Edits to a minibinder against a C-type lysozyme inhibitor domain protein

The target is a C-type lysozyme inhibitor domain-containing protein from Paracoccaceae.

Target sequence: MKPFALALALLAAPAAAETFPEAQTHTFICDGGAVLRIAFISRGPDGYAVVERDGVLIPMRQLPAASGVFYVDFDEQAGWRWRGRGDEGFLARLAPDTSAEEVVVLDGCVSTRR

Starting binder sequence: GRRFGPEVPLENVIEELKFFEGIDVSVEELVEAFIEVVERDGSEEERRKVEEYLSRGVVSADLEELAEAIRERRR

Predicted complex (target, then binder):
Amino acid sequence: MKPFALALALLAAPAAAETFPEAQTHTFICDGGAVLRIAFISRGPDGYAVVERDGVLIPMRQLPAASGVFYVDFDEQAGWRWRGRGDEGFLARLAPDTSAEEVVVLDGCVSTRR
Amino acid sequence: GRRFGPEVPLENVIEELKFFEGIDVSVEELVEAFIEVVERDGSEEERRKVEEYLSRGVVSADLEELAEAIRERRR
Repeated sequence: MKPFALALALLAAPAAAETFPEAQTHTFICDGGAVLRIAFISRGPDGYAVVERDGVLIPMRQLPAASGVFYVDFDEQAGWRWRGRGDEGFLARLAPDTSAEEVVVLDGCVSTRR
Repeated sequence: GRRFGPEVPLENVIEELKFFEGIDVSVEELVEAFIEVVERDGSEEERRKVEEYLSRGVVSADLEELAEAIRERRR
């Protein structure tokens, strides 16, 4: 008598492990005392963040970076970005003019590791 | 073992150098620095791929190494 059902169960397990997202939250204190709270969410190779600033939530998706992390606003016209390295980072926004220059809005943000 | 990171568009690396390293660079200066970093520290595969990376407008190198290479070139 052969337990063929056991082999089918083993084939399903690897796919299920790739479906667990991970999340962390951080509170950042920036120059001037401004507070940002950021939820970082990942699932496999995909990364997302939600930046909270003054009660407004800015959902973002991760892009490749040479150092640290880089997140950009899902709303391309709003143009928000978060750039972090280690426990530090800054919030920036694309200028609304044709230059599309990245302009820092909150600098010197340091994580409180909460 | 040294490994290069993800492939990153040149314009994003320029912004990273500006904000994290305090370096304003042109595309040309970044490309020259990338070539130097790969020639100095890259694997044989990375050296072979330099032209491919640049043809797609990307680099794959550590930001601190790029910054150091640029500073050395400016001295």

All structures and binding outcomes here are computed predictions, and none has been checked by experiment.

Trial 1 makes E16L and L63Q in the starting binder, and what they do is sharply reduce predicted binding. Binder E16 lies against target A65 and A66 and hydrogen-bonds to the backbone of A66 and S67, while binder L63 rests on those last two residues. The variant cannot be placed reliably, so its contacts are unknown. Leucine cannot make glutamate's hydrogen bonds and glutamine makes a nonpolar contact polar, so either edit could be responsible.

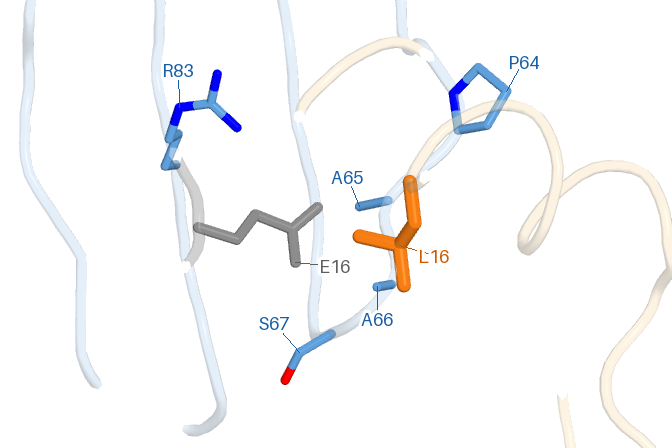
Binder E16L overlaid on the earlier pose near target A65, A66 and S67, with the old side chain gray, the new one orange and target residues blue. The close-ups each come from a single predicted structure, whose polar contacts are dashed; only those that persist from model to model count as bonds in the text.

Trial 2 gives the binder N12D and A69V, and the result is an improvement in predicted binding. Binder D12 keeps the asparagine's contact with target F70 and adds a salt bridge to target R83, despite the like charge of target E102 nearby. Binder P6 also settles against target P64. Binder position 69 makes no steady contact in either form, so the salt bridge is the likelier cause. Both edits enter the running best.

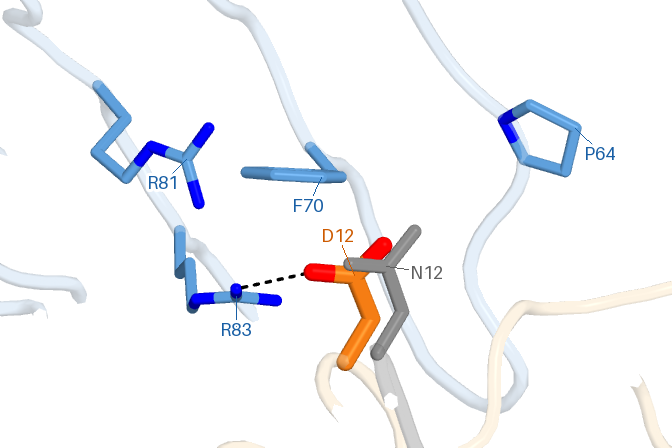
Binder N12D with target P64, F70, R81 and R83.

With E15N and F20Y, in trial 3, the binder is predicted to hold the target about as firmly as the running best does. Binder N15 replaces a like-charge pairing with a hydrogen bond to target E102 and adds one to the backbone of target A100. Binder Y20 lies on target R85 and F90 and bonds to the backbone of target G84, but the former backbone bond to R85 disappears. Binder E21 loses its salt bridge to target R85, while binder E16 gains one to target R83. Gains and losses may cancel, and neither edit is kept.

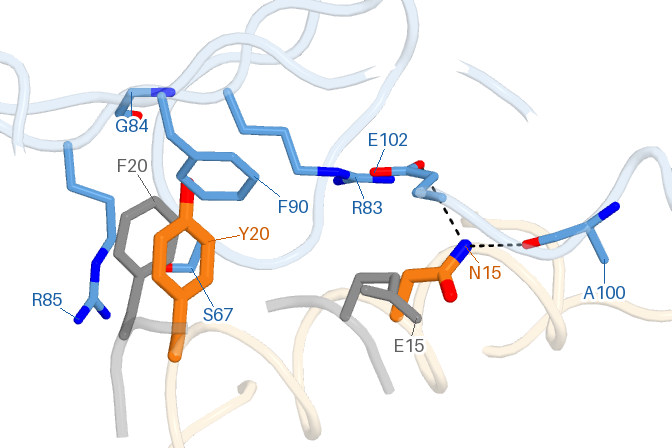
Binder F20Y and E15N with target G84, R85, F90, A100 and E102.

In trial 4, what D12L and E16W do is greatly weaken modelled binding. No dependable bound arrangement emerges. The edits remove the acids that engage target R83 and the backbone of target A66 and S67, and hydrophobic side chains presumably cannot stand in for them.

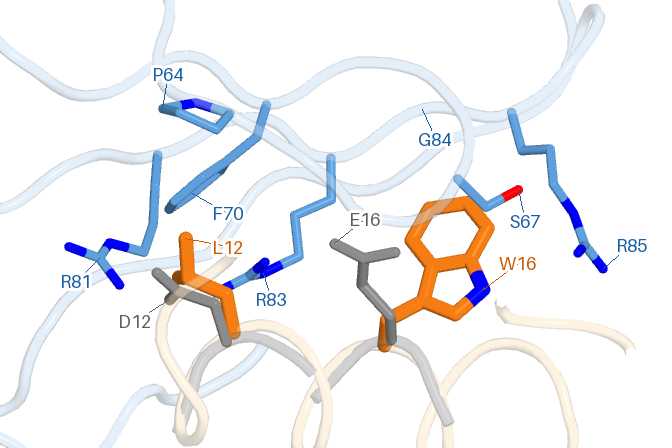
Binder E16W and D12L overlaid on the earlier pose near target S67, F70 and R83.

Trial 5 introduces P6Y and F20Y, and the result is a large loss of predicted binding. Beforehand, binder P6 touches target P64 and binder F20 covers target R83 through R85; afterward, the binder's placement is uncertain. F20Y is tolerated alongside E15N, which casts suspicion on replacing the rigid loop proline, although that edit is not isolated.

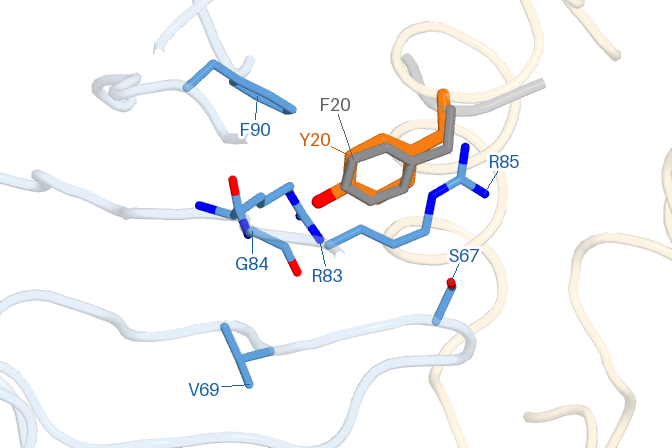
Binder F20Y with target R83, G84, R85 and F90.

With D12Q and F20Q, in trial 6, the binder is expected to hold the target far less firmly. The new contacts cannot be read with confidence. Glutamine offers neither the charge that pairs binder D12 with target R83 nor the flat ring that binder F20 lays over the target strand, and either loss could matter.

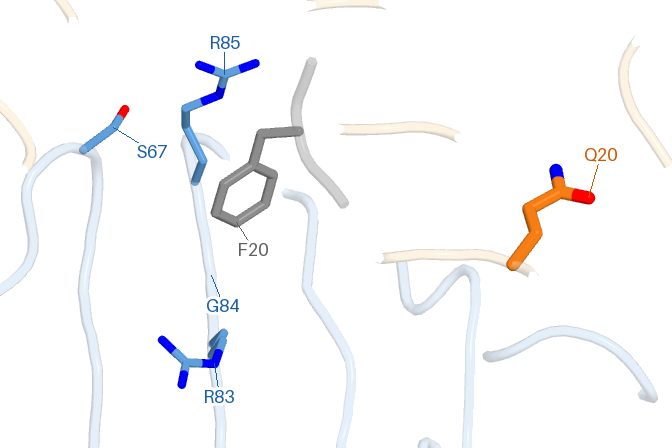
Binder F20Q overlaid on the earlier pose near target S67, R83, G84 and R85.

Trial 7 makes G5S and F34Y, and their effect is to boost predicted binding. Neither binder position, one in a loop and the other in helix 2, touches the target steadily before or after, so the contacts do not explain the gain. Both edits join the running best.

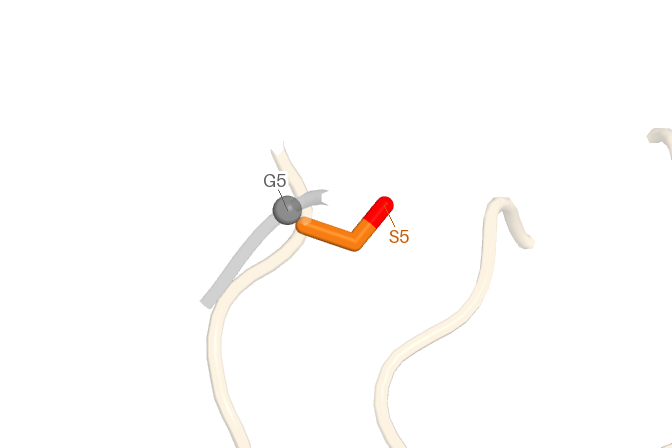
Binder G5S, with no target residue near enough to draw.

When the binder takes on F19L and V27E in trial 8, the result is a loss of predicted binding. Binder L19 keeps the phenylalanine's contact with target F90 and also reaches target R83, while binder D12 loses its salt bridge to R83 and its contact with target F70. Binder position 27 stays off the interface. The leucine may disturb the arrangement around the arginine, and the pair is dropped.

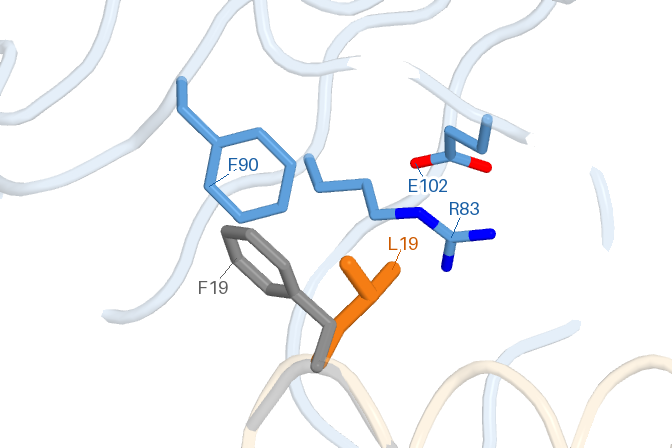
Binder F19L with target R83, F90 and E102, the old binder overlaid on the new pose.

With D12I and L63D, in trial 9, the modelled binder holds the target much less firmly. In the running best, binder D12 pairs with both R81 and R83 of the target, and binder L63 sits on target A66 and S67. The variant has no trustworthy placement. Plausibly it suffers from losing a useful charge, from gaining one at a packing site, or both.

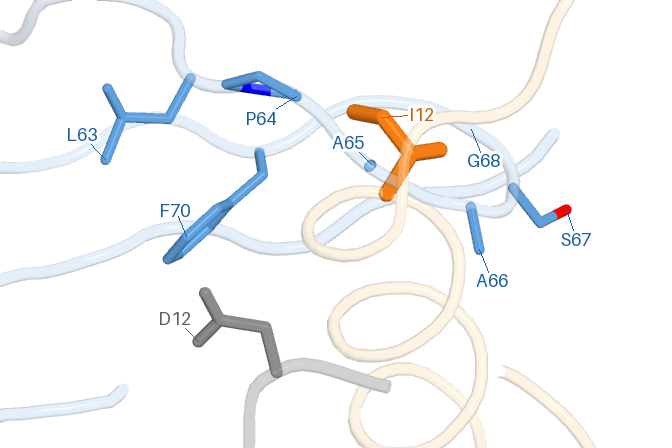
Binder D12I overlaid on the earlier pose near target P64, A65, A66 and F70.

What V8A and F19Y do in trial 10 is cut predicted binding steeply. Binder V8 had spanned target P64, A65 and A66, and binder F19 had met target F90, but how the variant docks is unresolved. Alanine offers the loop less surface, and tyrosine brings a hydroxyl to a nonpolar contact; their effects cannot be separated.

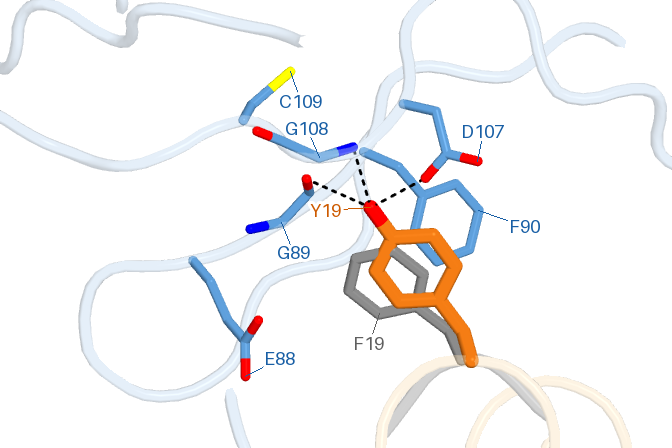
Binder F19Y with target E88, F90 and D107.

Trial 11 combines E16W and L63Q, and the result is a large drop in computed binding. Both original binder residues hold target A66 and S67, and without them no reliable complex forms in the prediction. This echoes trial 1 and suggests that the grip on this target loop matters, without showing which residue matters more.

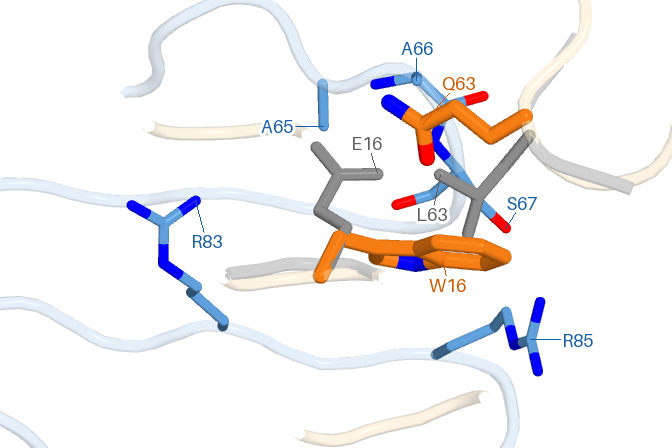
Binder E16W and L63Q overlaid on the earlier pose near target A65, A66 and S67.

With R2W and E15S, in trial 12, the binder is predicted to hold the target about as firmly as before. Binder S15 stays against target R83 and hydrogen-bonds to target E102, which glutamate had faced with a like charge. Binder position 2 has no steady contact either way. Relieving that repulsion seems insufficient for a gain, and the running best stands.

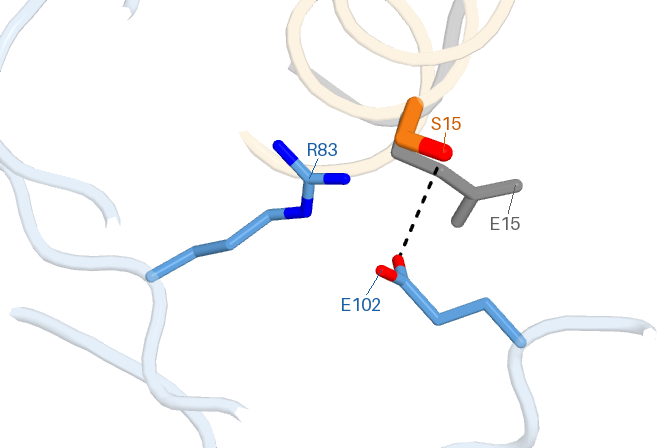
Binder E15S with target R83 and E102.

In trial 13, the effect of V13A and E15R is to reduce predicted binding. Binder R15 bonds to the backbone of target A100 but brings positive charge close to target R81 and R83, and binder D12 stops packing against target F70 and R83. Binder A13 loses the valine's glancing contact with target A66. Repulsion among the arginines is a reasonable explanation, though the alanine may contribute.

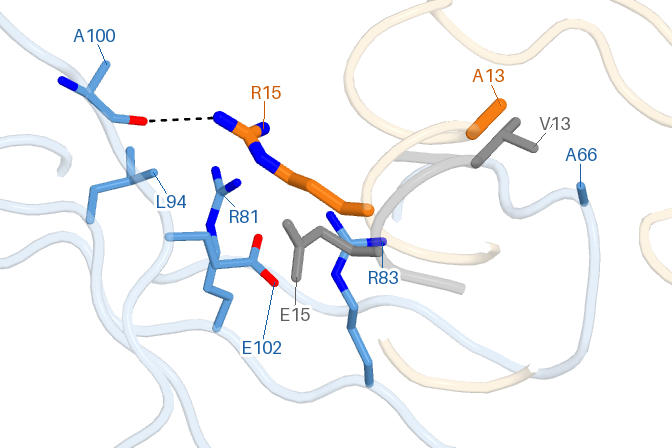
Binder E15R and V13A with target A66, R81, R83, A100 and E102.

Trial 14 gives the binder D12Q and F19L, resulting in a severe loss of predicted binding. Binder Q12 still touches target F70 and bonds to the backbone of target P64, but both salt bridges are gone. Binder L19 again meets target R83 and F90, while binder E15 leaves R83 and binder F20 leaves target G84. The fall is larger than with F19L in trial 8, suggesting that a neutral hydrogen bond poorly replaces the aspartate's charge.

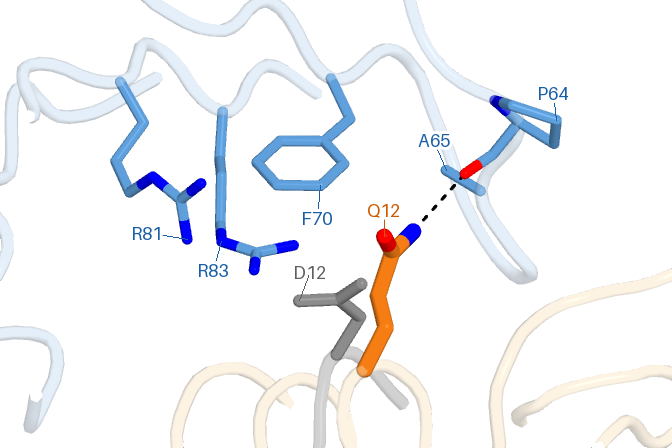
Binder D12Q with target P64, F70, R81 and R83.

With D12Y and E21Q, in trial 15, the binder is expected to hold the target less firmly. Binder Y12 spreads over the target's L63, P64 and F70 but forms no salt bridges, and binder Q21 gives up the one to target R85. Binder E64 picks up that arginine, while binder F20 loses its bond to it and its contact with target G84. The added packing apparently does not repay these losses.

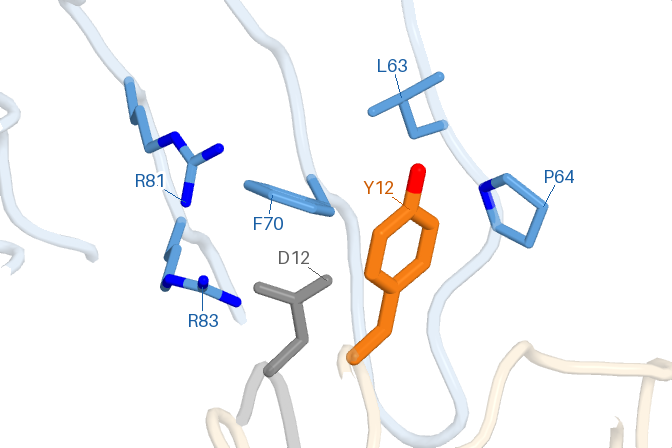
Binder D12Y with target L63, P64, F70, R81 and R83.

What E15I and V27E do in trial 16 is strengthen predicted binding. Binder I15 keeps contact with target R83 and E102, sheds the like charge and reaches target F90, although binder D12 slips off target F70. Binder E27 has no steady contact. Since asparagine and serine at position 15 also remove the charge, in variants that gain nothing, the extra nonpolar packing is the probable benefit. Both edits pass into the running best.

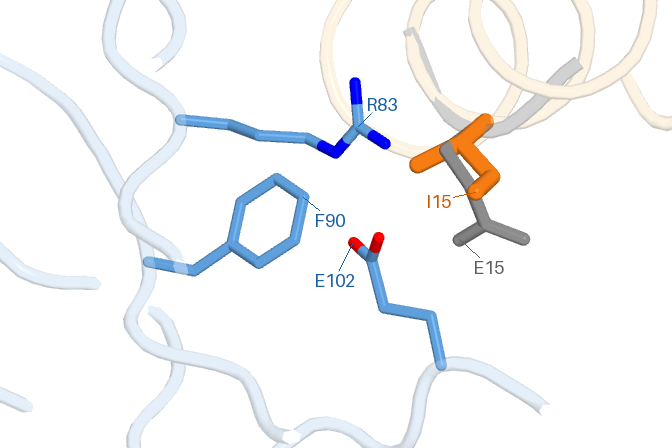
Binder E15I with target R83, F90 and E102.

When the binder takes on V8A and F19E in trial 17, the result is a large loss of predicted binding. Binder A8 still touches target A65 and A66, but both it and binder P6 lose target P64. Binder E19 remains on target F90, loses target V104 and sits near the like charge of target D107. Binder D12 regains target F70, yet thinner packing and repulsion probably outweigh that.

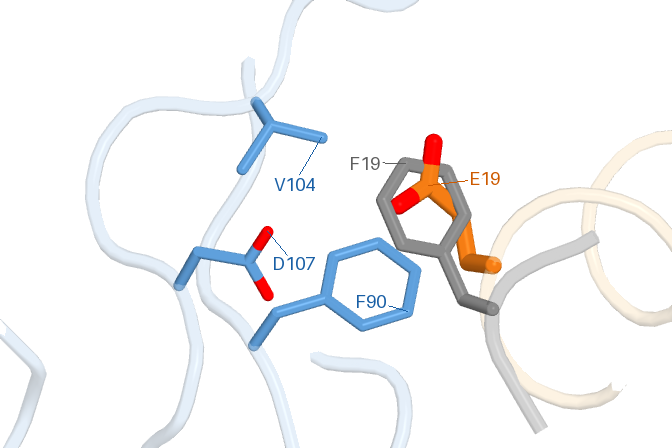
Binder F19E with target F90, V104 and D107.

The best design overall comes from trial 16 and carries G5S, N12D, E15I, V27E, F34Y and A69V. It is predicted to bind far better than the start, with a confidently modelled interface.

Final binder sequence: GRRFSPEVPLEDVIIELKFFEGIDVSEEELVEAYIEVVERDGSEEERRKVEEYLSRGVVSADLEELAEVIRERRR

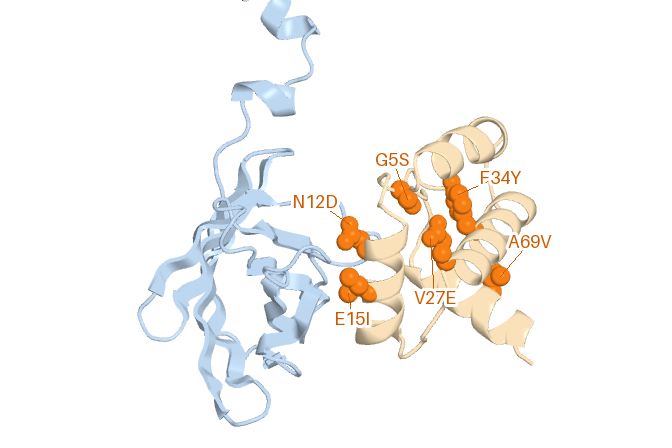
The final complex, with the target pale blue, the binder pale orange and side chains that differ from the start as orange spheres.

Because edits come in pairs, preferences at single positions remain inferences. Along binder helix 1, the predictions favor aspartate at 12 to pair with target R83, and a nonpolar side chain such as isoleucine at 15 to reach target F90. They favor phenylalanine at 19 against target F90 and V104, and an aromatic ring at 20 over target R83 through R85, with phenylalanine safer than tyrosine. Glutamate at binder position 21 supplies a salt bridge to target R85. On the target loop from P64 to S67, they favor keeping binder P6, V8 and L63 for packing and binder E16 for hydrogen bonds to the backbone.

The predictions disfavor variants that remove the binder's acids at 12 or 16, put arginine at 15 beside the target's arginines, or replace F19 with leucine, tyrosine or glutamate. The same goes for those that put tyrosine at 6, shrink V8, give up the ring at 20 or make binder position 63 polar.